# Mutating a minibinder against UPF0342 protein Cdeb_01565

The target was UPF0342 protein Cdeb_01565 from *Caldibacillus debilis*.

Target sequence: MPEDMYEVASQLGKAIRESEEFAALKEKYDELLKDDIARKIFDDFRVLQMRLQEKQMMGQPVSDAELMDAQKLALQVQQNEKILSLIEAEQRMGTVMNEINEIFMKPLAELYKILE

Starting binder sequence: MPSSFERLKALIELLELGKKIEKVAEKNGASKEKVQSFVKKAYQLFDDEFNENFGGFDDFNEDEVEEILEEIFDEVVKEIEND

All structures and outcomes described here were predicted by computation, and none was measured in an experiment.

## Trial 1: S4P/Y43D

Ser4, in the binder's first helix, lay against target Phe45 and made a backbone hydrogen bond to target Gln49. Tyr43, in its second helix, rested on target Gln56 and Gly59. The calculation strongly disfavored the pair, and the starting design remained the parent sequence. No reliable binding mode emerged to inspect. Proline may have disturbed the backbone interaction, or aspartate may have been a poor substitute for a broad aromatic ring.

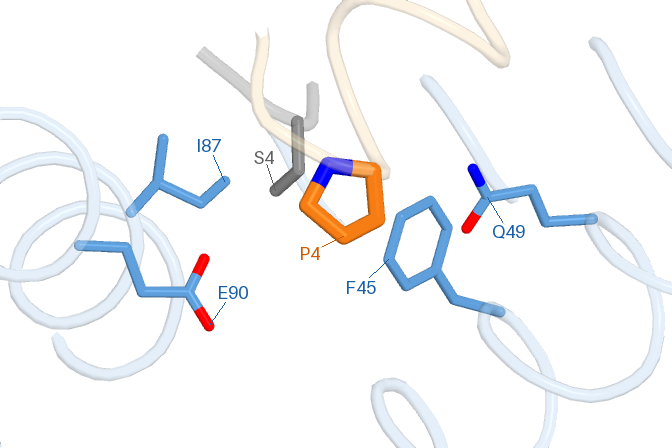
S4P with target Phe45, Gln49, Ile87 and Glu90, showing the old side chain in gray, the new one in orange and target residues in blue. Dashes in these pictures mark polar contacts in a single prediction; the text goes by what most predictions agree on, which may be fewer bonds.

## Trial 2: S4T/E22R

Binder Ser4, beside target Phe45 and Gln49, became threonine, while binder Glu22, which grazed target Pro61, became arginine. Predicted affinity was much lower, and neither was kept. Arg22 leaned on Pro61 and hydrogen-bonded to the backbone of target Gly59, but Thr4 lost the Gln49 bond and binder Lys19 lost its bond to target Val62. A β-branched residue may have fitted poorly at the start of the helix, although its effect was not isolated.

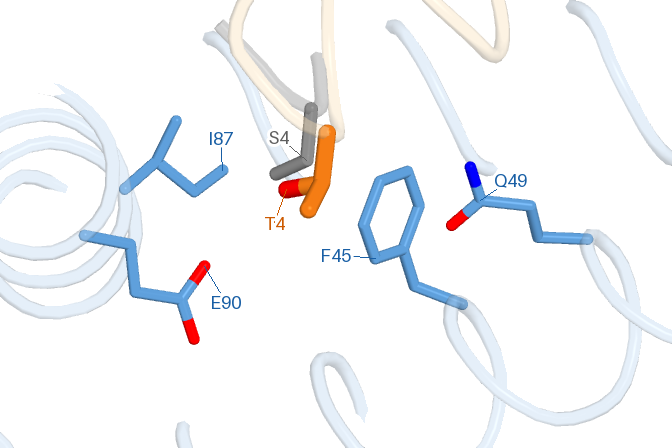
S4T beside target Phe45, Gln49, Ile87 and Glu90.

## Trial 3: L8M/Q36Y

Binder Leu8 sat against target Phe45 and Gln49, and binder Gln36 just reached target Gly59. The modelled interface deteriorated sharply, so the parent sequence stood. Met8 added target Leu48 and Ala70, Tyr36 met target Pro61, and the binder's N-terminal contacts rearranged around target Gln91. These changes did not readily explain so large a loss.

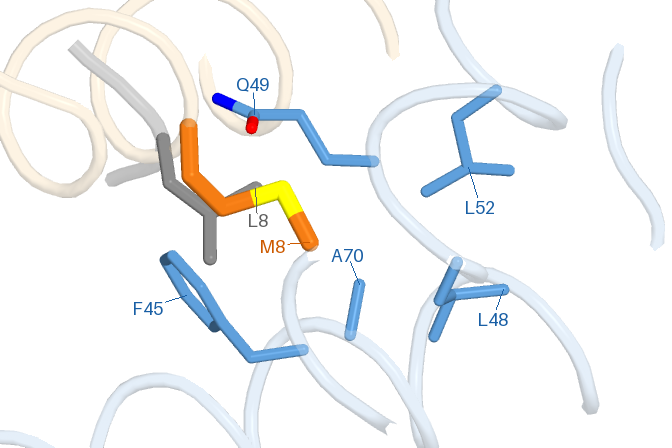
L8M among target Phe45, Leu48, Gln49, Leu52 and Ala70.

## Trial 4: R7Q/E71R

Binder Arg7 skimmed target Gln49, while Glu71, in the binder's third helix, had no persistent target contact. Predicted affinity was essentially unchanged, and the mutations were not adopted. Gln7 only brushed target Gln49 and Gln53, and Arg71 found no partner, suggesting that charge mattered little at these peripheral sites.

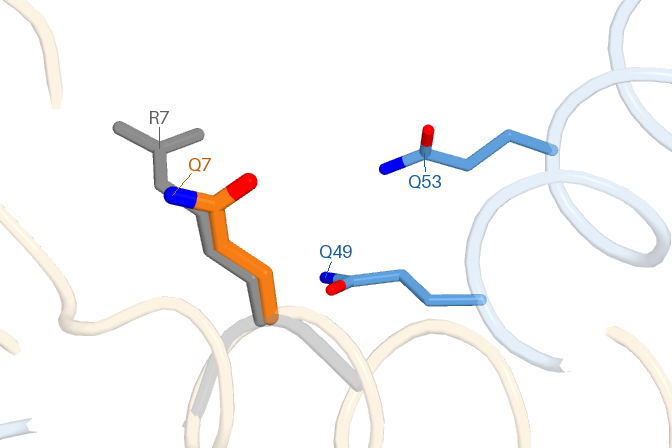
R7Q near target Gln49 and Gln53.

## Trial 5: L8M/E22D

Methionine again replaced binder Leu8, the neighbor of target Phe45 and Gln49, and binder Glu22, at the edge of target Pro61, was shortened to aspartate. The pair was heavily disfavored by the calculation and discarded. The binder could not be placed with confidence. The recurrence of L8M cast suspicion on the flexible methionine without proving it responsible.

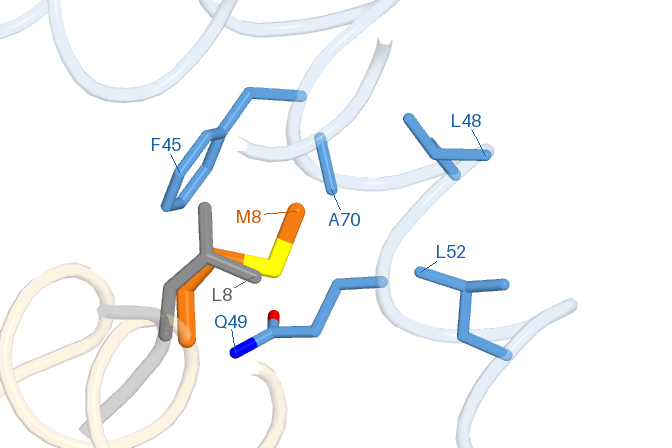
L8M with target Phe45, Leu48, Gln49, Leu52 and Ala70.

## Trial 6: L11V/L15Y

In the middle of the binder's first helix, Leu11 contacted target Leu52, Gln53 and Gln56, and Leu15 contacted target Leu52 and Val62. Predicted affinity fell steeply, and both leucines stayed. Val11 reached only Leu52, and binder Tyr43 came away from Gln56. Tyr15 kept its neighbors and added hydrogen bonds to the target backbone at Leu52 and Gln56, which apparently could not offset the lost packing.

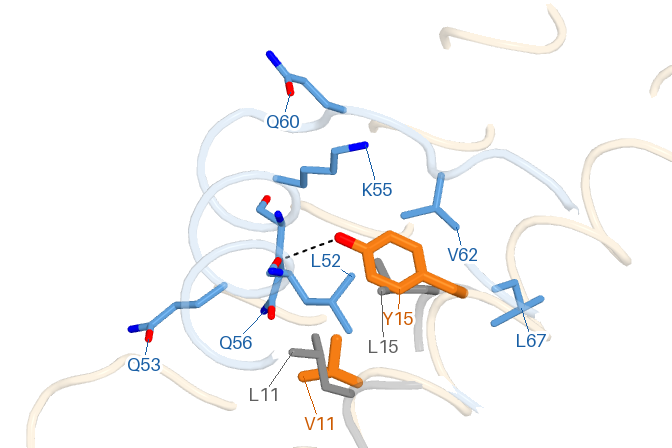
L11V and L15Y with target Leu52, Gln53, Gln56 and Val62.

## Trial 7: M1S/K19N

Binder Met1 made a backbone hydrogen bond to target Gln91. Binder Lys19 bonded to the backbone of target Val62 and formed a salt bridge with target Asp64. The modelled interface improved, and this became the parent sequence.

Both backbone bonds survived, and Asn19 replaced the salt bridge with a hydrogen bond to Asp64. Nearby, binder Glu22 settled onto target Pro61, and binder Tyr43 bonded to the backbone of target Gln60. The shorter asparagine may have let this target loop sit closer, though Ser1 could also have contributed.

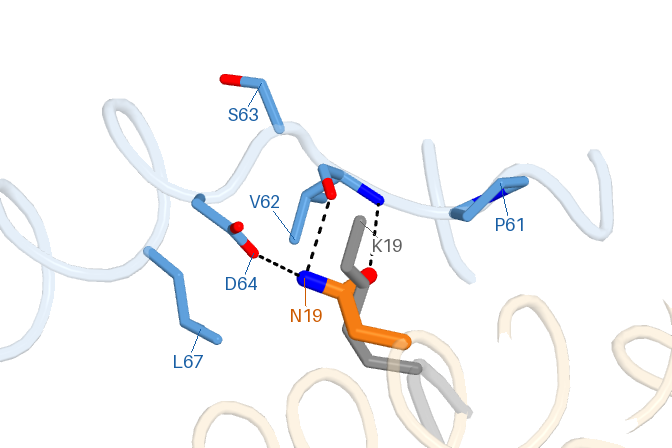
K19N beside target Pro61, Val62 and Asp64.

## Trial 8: E16M/E22D

Binder Glu16 lay along target Leu67 and hydrogen-bonded to target Gln71, while binder Glu22 rested on target Pro61. The calculation was about neutral, and the parent sequence was retained. Met16 held Leu67 without the hydrogen bond, and Asp22 largely withdrew from Pro61. A new bond from binder Gln36 to the backbone of target Met58 perhaps compensated.

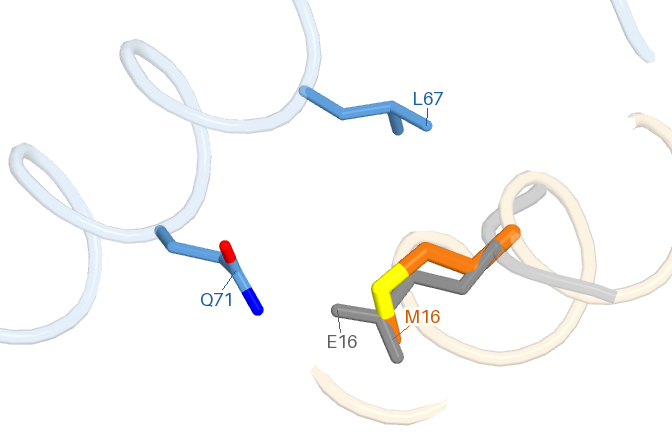
E16M with target Leu67 and Gln71.

## Trial 9: L8F/E22W

In the parent sequence, Leu8 touched target Phe45, Leu48 and Gln49, and Glu22 touched target Pro61. With both positions aromatic, predicted affinity was higher, and the mutations were carried forward.

Phe8 kept the leucine's partners and extended to target Ala70 and Ala74, whose small side chains presumably left room for a ring. Trp22 lay against Pro61, a commonly favorable pairing of rings. Binder Ile12 and Leu15 gained packing, although binder Asn19 and Tyr43 lost their bonds to target Asp64 and Gln60. Better nonpolar burial at either mutated site could explain the gain.

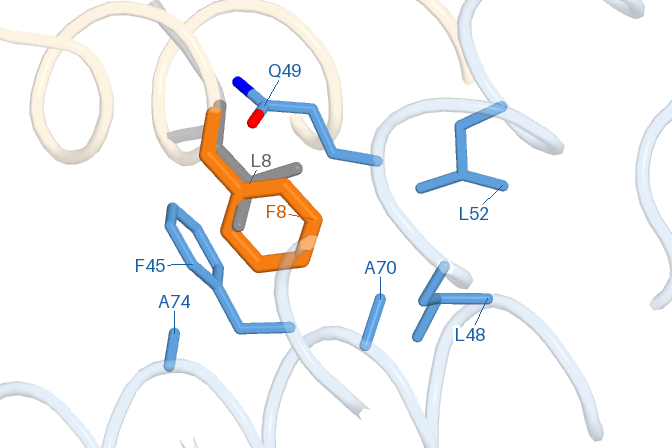
L8F among target Phe45, Leu48, Gln49, Ala70 and Ala74.

## Trial 10: R7Y/F8M

Binder Arg7 made only glancing contact with target Gln49, whereas binder Phe8 spanned target Phe45, Leu48, Gln49, Ala70 and Ala74. The modelled interface deteriorated, and the pair was dropped. Tyr7 engaged target Gln53 and hydrogen-bonded to target Gln56, but Met8 exchanged both alanines for target Leu52. Since methionine had reached Ala70 in trial 3 and still fared badly, the ring's shape and rigidity may have mattered beyond its reach.

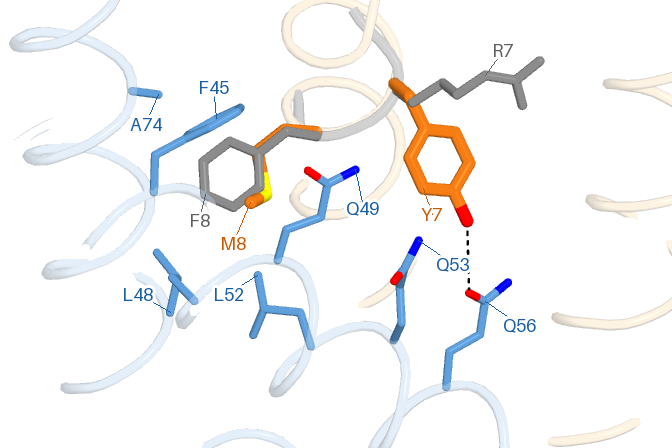
R7Y and F8M with target Phe45, Leu52, Gln53, Gln56 and Ala74.

## Trial 11: P2M/L11M

Pro2, in the binder's N-terminal loop, brushed target Gln91, and binder Leu11 sat against target Leu52, Gln53 and Gln56. Predicted affinity was far lower, leaving the parent sequence in place. Met2 stayed marginal, while Met11 traded Gln56 for target Gln49. Leucine's compact branch probably fitted better, though removing proline could also have loosened the terminus.

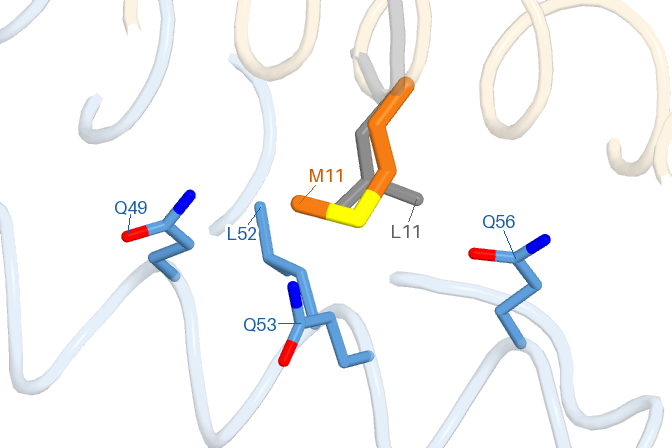
L11M beside target Gln49, Leu52, Gln53 and Gln56.

## Trial 12: S1Y/D47H

Binder Ser1 had a backbone hydrogen bond to target Gln91, and Asp47, in the binder's second helix, hydrogen-bonded to target Gln56. The calculation disfavored this variant, which was set aside. Neither new residue kept a stable hold on the target, and binder Ser4 lost its bond to target Gln49. The missing hydrogen bonds were the likely cost.

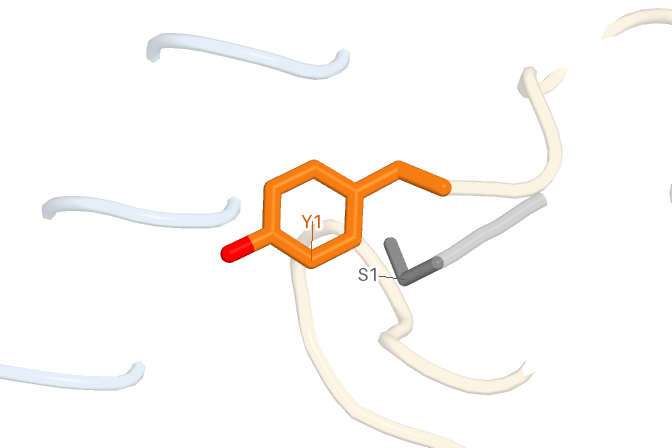
S1Y with the old binder superimposed on the new pose and no target residue near enough to draw.

## Trial 13: L11F/E16D

Binder Leu11, against target Leu52, Gln53 and Gln56, was enlarged, and binder Glu16, against target Leu67 and Gln71, was shortened. The modelled interface deteriorated severely, and neither mutation was retained. Phe11 kept the same partners, but binder Leu14, Leu15 and Asp47 all lost their interactions with Gln56, as though the ring had crowded them out. Asp16 also lost the Gln71 bond and most of the Leu67 contact.

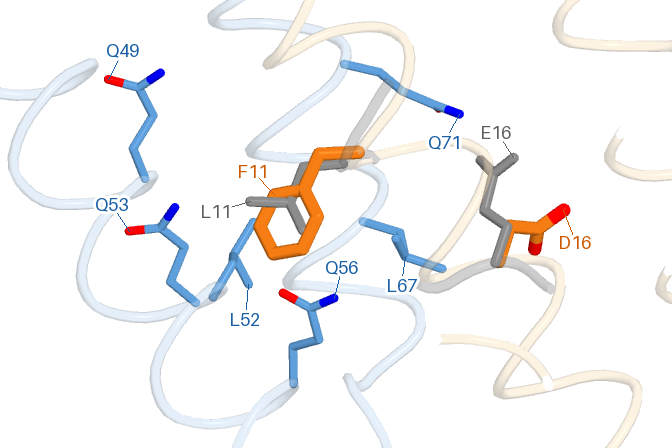
L11F and E16D with target Leu52, Gln53, Gln56, Leu67 and Gln71.

## Trial 14: E6Q/K40L

Binder Glu6 had no lasting target contact, and Lys40, in the binder's second helix, lay over target Met58 and Gly59. The calculation favored the pair, making it the new parent sequence.

Leu40 kept only Gly59, and Gln6 lightly touched target Gln91. Elsewhere, binder Leu15 gained target Lys55, and binder Phe57 gained packing and a backbone hydrogen bond with Gln91. Removing charges at the rim may have lowered the cost of shedding water, but the mutated residues' own contacts explained little.

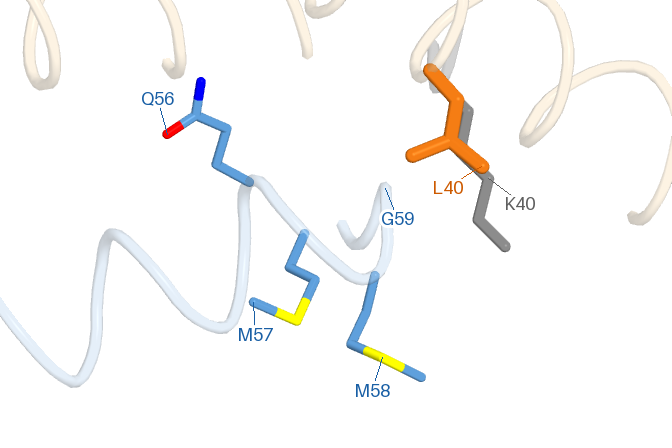
K40L beside target Gln56, Met57, Met58 and Gly59.

## Trial 15: F5L/F57K

Binder Phe5 nestled among target Ala74, Val77, Gln78, Leu84 and Ile87, and Phe57, in a binder loop, engaged target Gln91 and Arg92. Predicted affinity hardly moved, and the parent sequence stood. Leu5 lost Leu84 and Ile87, and Lys57 had no regular partner. Binder Lys9 gained a hydrogen bond to Gln78, but the contacts did not fully explain this tolerance.

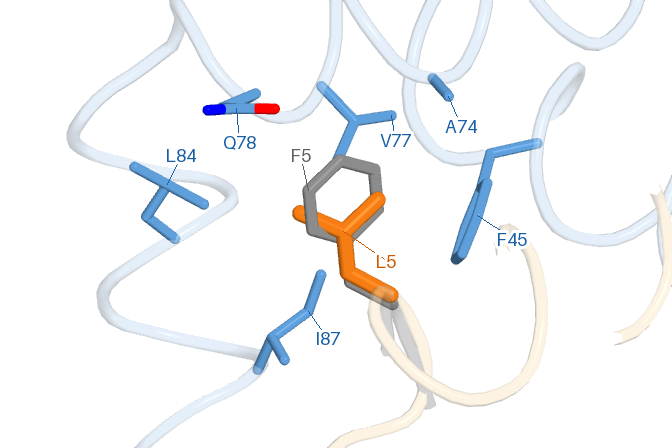
F5L among target Ala74, Val77, Gln78, Leu84 and Ile87.

## Trial 16: W22L/D47Y

Binder Trp22 covered target Pro61, and binder Asp47 hydrogen-bonded to target Gln56. Predicted affinity was lower, so both original residues stayed. Leu22 lost Pro61, Tyr47 leaned on Gln56 without a hydrogen bond, and binder Leu14 and Leu15 lost some packing. Losing either the tryptophan's broad face or the aspartate's bond could have been responsible.

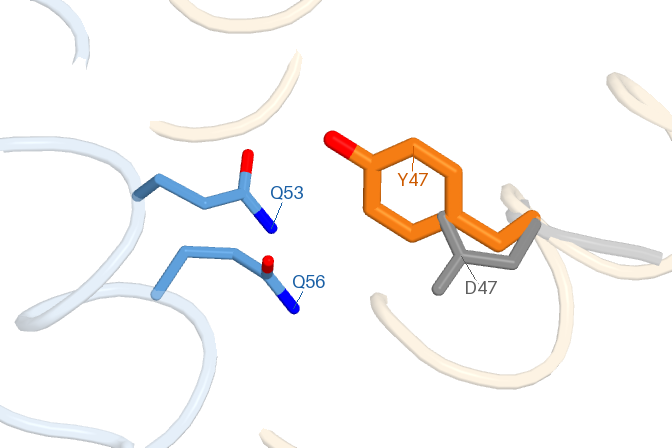
D47Y near target Gln53 and Gln56.

## The final design: M1S/E6Q/L8F/K19N/E22W/K40L

The best design came from trial 14 and included the mutations of trials 7 and 9. The calculation favored it greatly over the start, and its interface was predicted with confidence.

Final binder sequence: SPSSFQRFKALIELLELGNKIWKVAEKNGASKEKVQSFVLKAYQLFDDEFNENFGGFDDFNEDEVEEILEEIFDEVVKEIEND

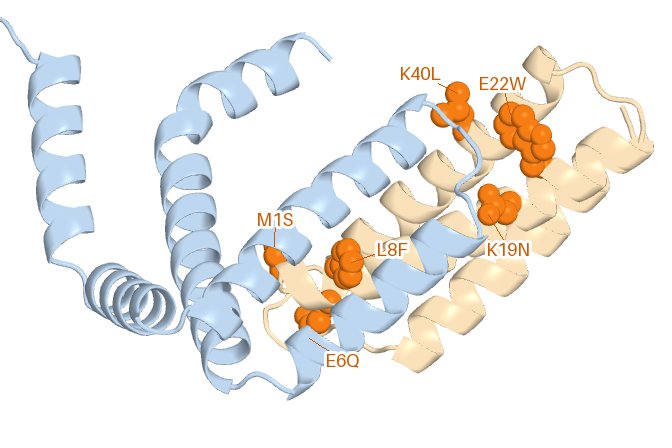
The final complex, with the target in pale blue, the binder in pale orange and side chains that differ from the start as orange spheres.

## What this target wants from a binder

The predictions favored a helix laying a nonpolar face across the target's helices. Binder Phe8 bridged target Phe45 and Leu48 to Ala70 and Ala74, while binder Leu11 and Leu15 gripped target Leu52 and Gln56. Binder Phe5 occupied a neighboring hydrophobic patch, though leucine was tolerated there, together with the loss of binder Phe57.

Along the target loop from Gly59 to Val62, the favored binder offered tryptophan at 22 and uncharged residues at 19 and 40. It also kept a small residue at 1, Ser4 bonded to target Gln49, a long side chain at 16 against target Leu67, and Asp47 bonded to target Gln56.

The predictions disfavored variants with methionine at binder position 8, any tested replacement of Ser4 or Leu11, aspartate at 43, or rings at 47, even when new contacts appeared. Because mutations came in pairs, these preferences for individual residues remain inferences.